# Mutating a helical minibinder against a DUF3037 domain-containing protein

A tryptophan sits on a helix of the target, a DUF3037 domain-containing protein from Actinomycetota, offering a broad aromatic surface beside a loop rich in hydrogen-bonding groups. A 64-residue minibinder lays two helices across this site. All structures and outcomes described here come from computation rather than measurement.

Target sequence, possibly one domain of the protein: MRDVYEYAVIRVVPRVERGELINAGVVLYCQPRDYLCARVELDETRLHALDAHADVDGVRHALGAYELSCTTDAGPLGGEPLGSRFRWLTAPRSTIVQTGPVHAGLTADPGAELERLVARLVRSL

Starting binder: SPEEWLKVSQEGQQLLEERIAEIQFGDNGLSEEEKKEEKAEVYKEKYIFNKLQDKLFVALVLSN

The binder's first helix runs past the target's tryptophan, W88, and its loop residues A91 to T95. The second also reaches W88 and extends along the target's I96 toward V16 and E17. Each candidate carries mutations in the binder and is compared with the parent sequence, meaning the best design so far.

## Q10S

Q10, on the first helix, hydrogen-bonds to the backbone of the target's P92 and rests against R93. With serine here, the candidate ranks worse. No reliable pose emerges, but serine is probably too short to reach the backbone that glutamine engages.

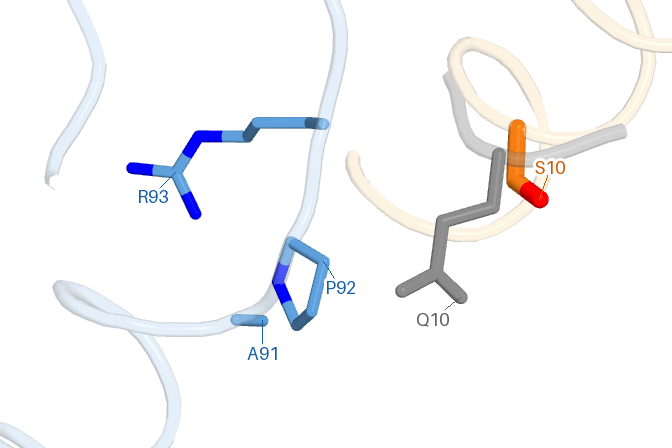
Q10S beside target residues A91, P92 and R93, with the old side chain in gray, the new one in orange and the target's residues in blue. Throughout, dashed lines are the polar contacts of just the one model drawn; the text counts only contacts that most of the models share.

## P2L and W5F

P2 lies against the target's P76, L77 and W88 and makes a backbone hydrogen bond to W88, while W5 contacts the target's W88, R93 and T95. The double mutant underperforms badly in silico, and its placement is uncertain. Leucine lacks proline's rigidity and phenylalanine covers less surface than tryptophan, but this candidate cannot separate the two effects.

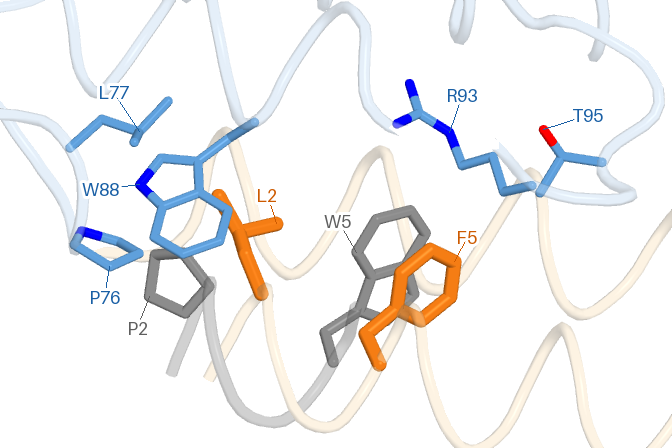
P2L and W5F with target residues P76, L77, W88, R93 and T95.

## Y43F and K51R

On the second helix, Y43 touches the target's V16 and E17, and K51 lies against the target's I96 and forms a salt bridge with D55. Together these mutations rank far worse, leaving no dependable model of the complex. The missing hydroxyl, the bulkier charged group or both could be responsible, even though each exchange looks conservative.

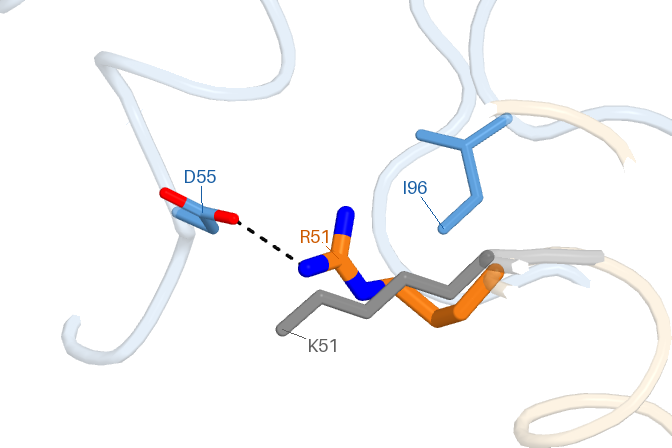
K51R with target residues D55 and I96.

## D54F

The binder's D54 sits against the target's T95 and I96 and hydrogen-bonds to the backbone of I96 and V97. Phenylalanine is computed to be highly unfavorable. Its contacts are unresolved, but a likely cause is that a carboxylate can accept hydrogen bonds from backbone amides, whereas a phenyl ring leaves them without a partner.

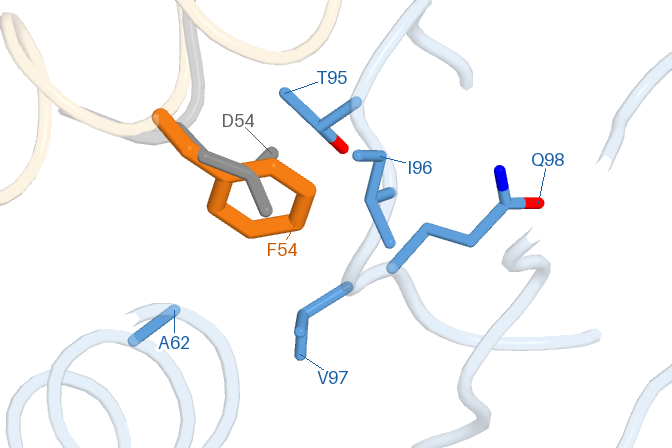
D54F laid onto the parent sequence's pose, with target residues A62, T95, I96, V97 and Q98.

## Q13E

Q13, on the first helix, touches the target's S94 and hydrogen-bonds to its backbone. Glutamate comes out behind in the prediction, with no trustworthy pose. Since the shape hardly changes, the cost may come from placing a negative charge near the loop's carbonyl oxygens.

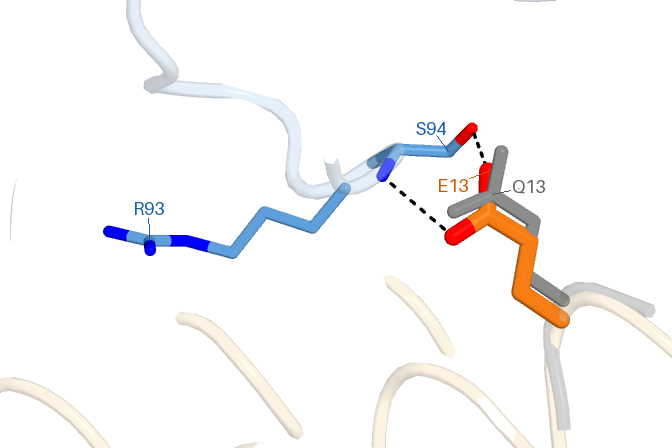
Q13E next to target residues R93 and S94.

## L6V

The binder's L6 fits among the target's W88, A91 and R93. Shortening it to valine makes the candidate rank far worse. The complex cannot be modelled with confidence, though valine plausibly leaves a gap here, and its branching close to the backbone suits a helix less well.

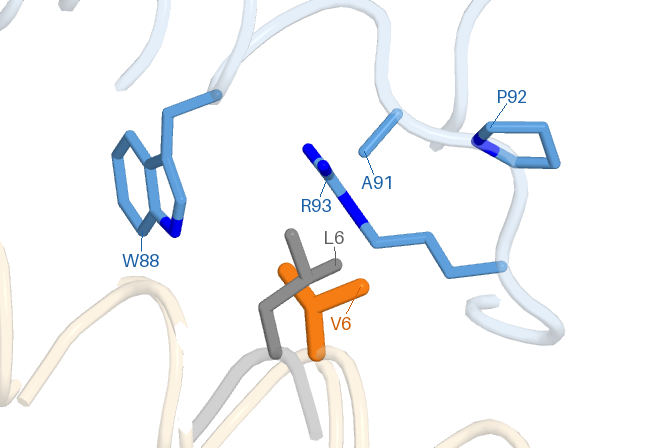
L6V among target residues W88, A91, P92 and R93.

## P2V

This mutation replaces only P2, the proline nestled against the target's P76, L77 and W88. The candidate underperforms by a wide margin in silico and has no settled pose. Valine is nonpolar and similar in size, which suggests that proline's ring shape or backbone geometry is what counts.

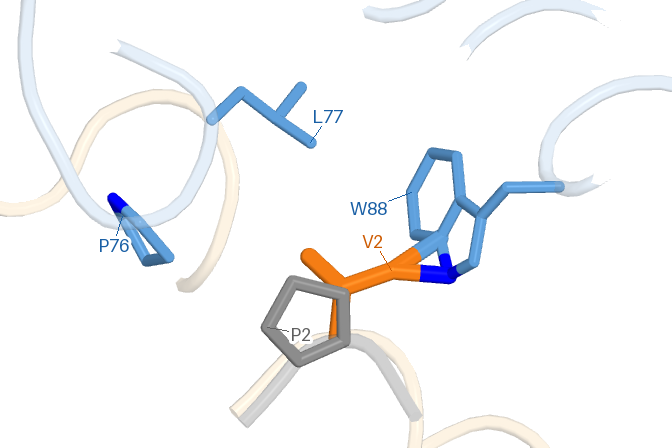
P2V with target residues P76, L77 and W88.

## Q10M

Methionine has roughly the length of Q10 but lacks the amide that bonds to the backbone of the target's P92. It falls far behind in the prediction, and its contacts cannot be assigned. Read alongside Q10S, this suggests that the position needs both reach and a hydrogen-bond donor.

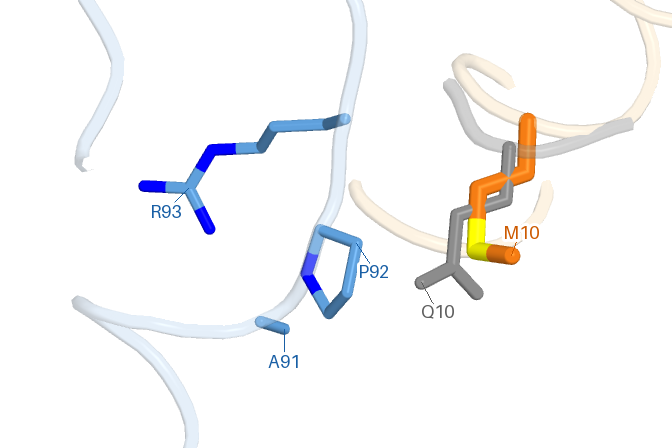
Q10M beside target residues A91, P92 and R93.

## K46Y

K46, on the second helix, leans on the target's V16. With tyrosine in its place, the candidate ranks better and becomes the parent sequence.

Y46 keeps the V16 contact and adds a hydrogen bond to the target's S94, so the gain may come from a ring that covers a nonpolar side chain while its hydroxyl reaches the loop. Elsewhere, the binder's S9 now touches the target's R93, and its Y47 hydrogen-bonds to the target's D51. The binder also gives up some contacts, including K51's salt bridge to the target's D55.

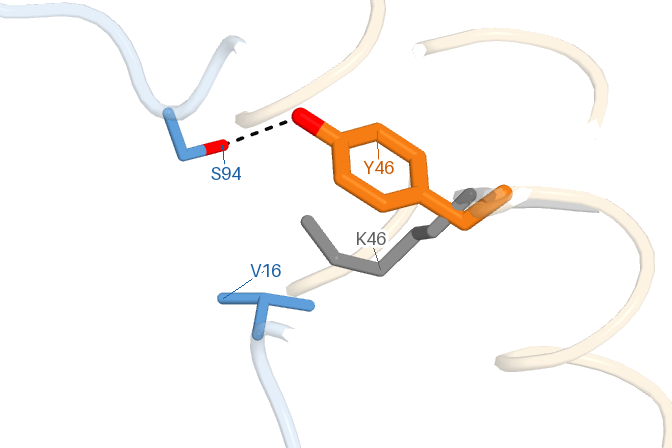
K46Y with target residues V16 and S94.

## D54Y

In the new parent sequence, D54 contacts the target's A62 and I96 and hydrogen-bonds to the backbone of V97. Tyrosine is computed to be strongly unfavorable and yields no reliable pose. As with phenylalanine, the ring is probably too large for this spot, and its hydroxyl seems no substitute for a compact carboxylate.

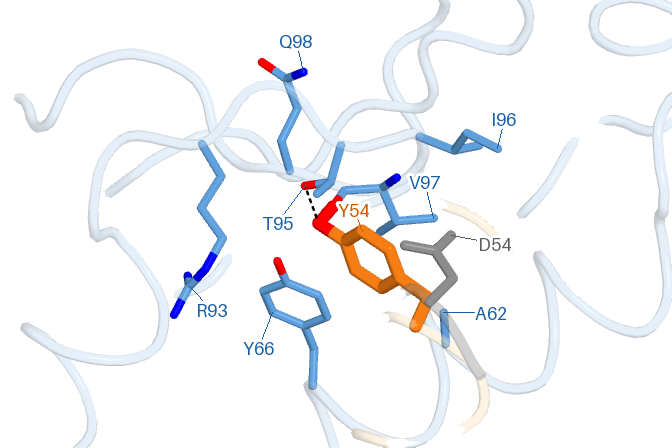
D54Y with surrounding target residues, including A62, Y66, I96 and V97.

## V58Q

The binder's V58 rests on a target helix at H61 and A62. The glutamine candidate ranks far worse. Its arrangement on the target is uncertain, but a longer, polar side chain would plausibly fit poorly where two helices approach closely.

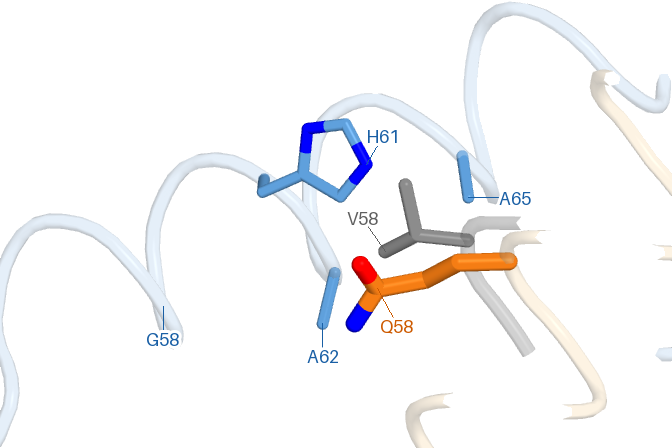
V58Q with target residues G58, H61, A62 and A65.

## N50W

N50, on the second helix, hydrogen-bonds to the backbone of the target's S94 and touches T95 and I96. Tryptophan underperforms in silico.

W50 spreads over the target's V16, S94, T95 and I96 but lacks that hydrogen bond, and the binder's Y43 and Y46 both lose contact with V16. The large ring appears to displace its neighbors, a cost that a new bond from the binder's Q13 to the target's S94 does not seem to repay.

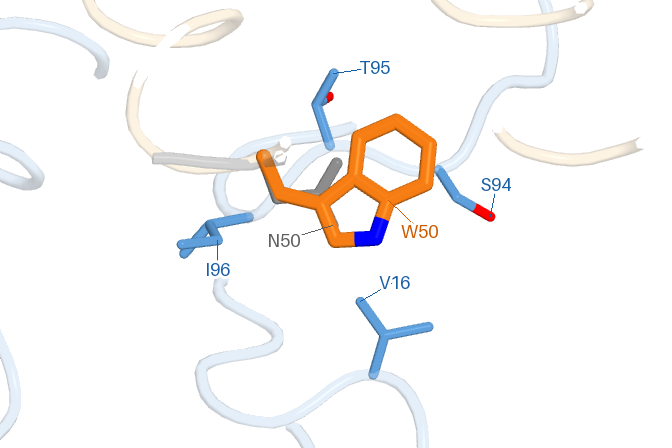
N50W with target residues V16, S94, T95 and I96.

## S9Q and K55Y

The binder's S9 contacts the target's R93, while the binder's K55 only grazes the target's D55. This pair of mutations comes out behind in the prediction.

Q9 touches the target's R93 and T95 and hydrogen-bonds to S94, whereas Y55 finds no consistent partner. The binder's K51 regains its salt bridge and L60 meets the target's P76 and W88, although N50 leaves the target's I96. These contacts do not explain the result, and neither mutation can be blamed alone.

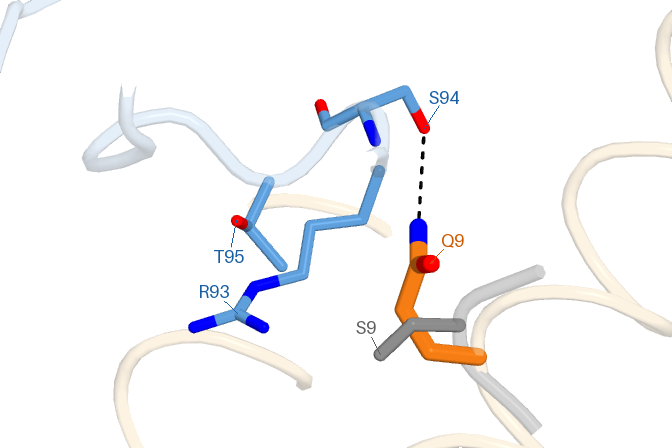
S9Q with target residues R93, S94 and T95.

## P2L

Leucine again replaces P2, which contacts the target's P76, L77 and W88, this time with the binder's W5 intact. The candidate ranks far worse.

L2 touches the same target residues, but the backbone hydrogen bond to W88 is gone, as is the contact between the binder's S9 and the target's R93. Taken with P2V, this suggests that proline holds the start of the helix in a geometry that these other nonpolar residues do not reproduce.

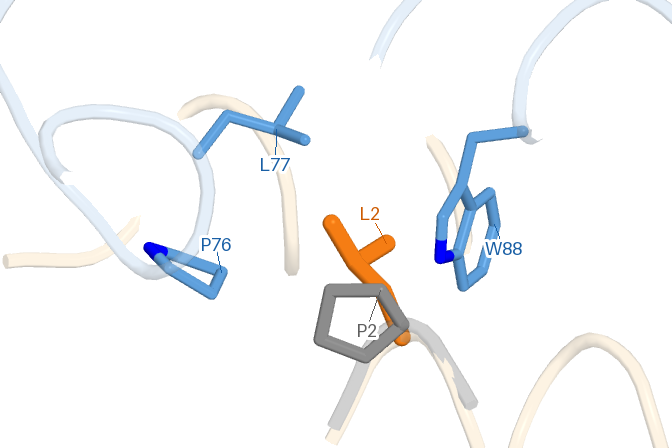
P2L with target residues P76, L77 and W88.

## Q53Y

Q53, on the second helix, makes only glancing contact with the target's T95. Tyrosine is computed to be very unfavorable, and no convincing pose results. So slight a contact does not account for the drop; there may simply be no room for a rigid ring.

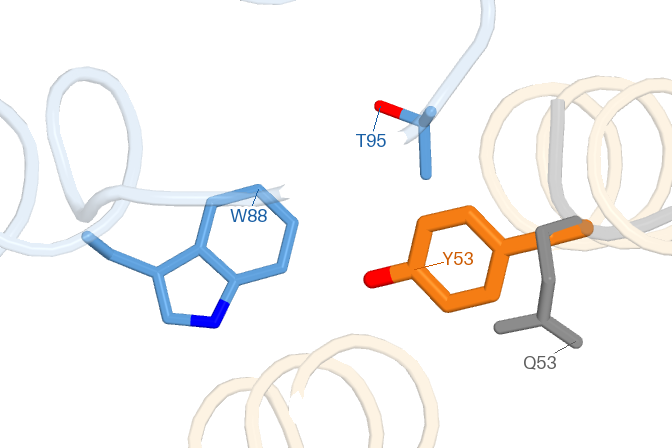
Q53Y near target residues W88 and T95.

## E3Q

E3, on the first helix, holds its negative charge close to that of the target's E80. The glutamine candidate outperforms the parent sequence in silico, so E3Q is carried forward with K46Y.

Q3 merely brushes the target's W88, making relief of charge repulsion the likeliest explanation. Contacts also shift farther away: the binder's F49 meets the target's S94, and K51 recovers its salt bridge to the target's D55 and its contact with I96. The hydrogen bonds from the binder's Y46 and Y47 disappear.

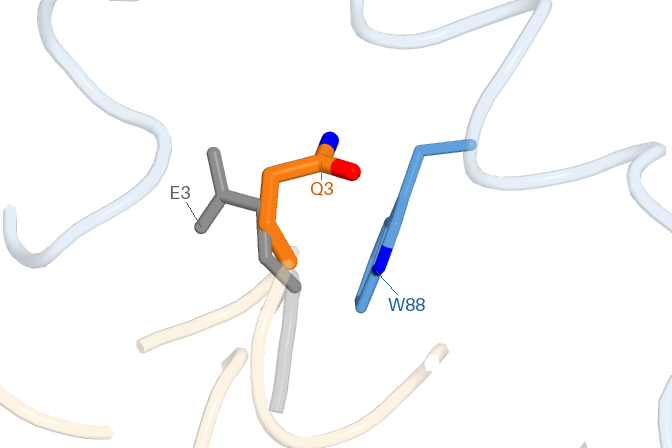
E3Q near target residue W88.

## Q13G and Y47R

Q13 now rests against the target's R93 and S94, and Y47 against the target's R15 and I96. The double mutant comes out ahead in the prediction, and both mutations are kept.

R47 forms a salt bridge with the target's E17, although it also lies against the like-charged R15. G13 hardly reaches the target's S94, but the binder's S9 gains a backbone hydrogen bond to that serine and N50 comes to rest on it. The binder's S9 and Q10 lose contact with the target's R93, as does Y43 with the target's V16. The salt bridge, a closer fit to the loop or both may explain the gain, since neither mutation is tested alone.

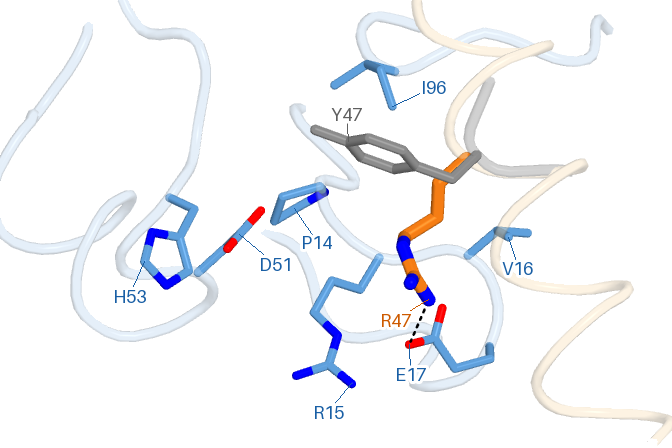
Y47R with nearby target residues, including R15, V16, E17 and I96.

## The resulting design

The best design overall carries E3Q, Q13G, K46Y and Y47R. It ranks far better than the starting binder, and its interface is predicted with confidence.

Final sequence: SPQEWLKVSQEGGQLLEERIAEIQFGDNGLSEEEKKEEKAEVYKEYRIFNKLQDKLFVALVLSN

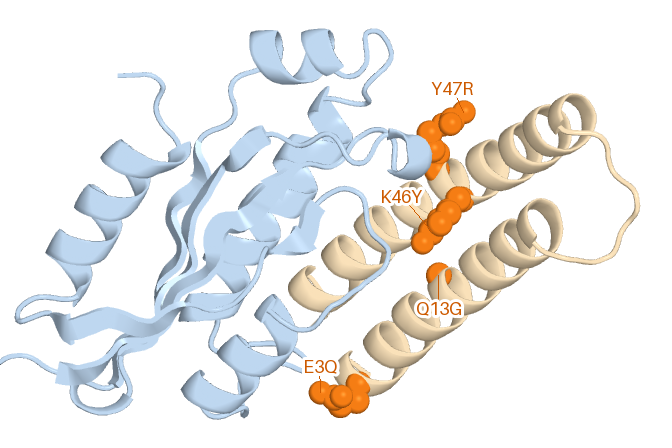
The whole final complex, with the target in pale blue, the binder in pale orange and the side chains that differ from the start as orange spheres.

## What this target wants from a binder

Around the target's W88, the predictions favor closely fitted nonpolar side chains, particularly proline at binder position 2 and leucine at 6. The binder's W5, F57, L60 and V61 complete this patch, though none is tested alone. Nearby, valine is preferred to glutamine at 58, and neutral glutamine to glutamate at 3, close to the target's E80.

Along the target's P92 to V97, the predictions favor polar side chains that can reach its backbone or fit snugly beside it: glutamine at binder position 10, asparagine at 50 and aspartate at 54. Toward the target's V16 and E17, they favor tyrosine at 46, and arginine at 47 when paired with glycine at 13. The binder's Y43 and K51, the latter opposite the target's D55, are best retained, although they are only tested together.

The predictions argue against aromatic rings at binder positions 50, 53 and 54, negative charge at 3 or 13, and shorter side chains at 6 or 10. Added bulk or extra contacts alone do not ensure a better rank; what the predictions appear to reward is a side chain whose size and polarity match the surface it faces.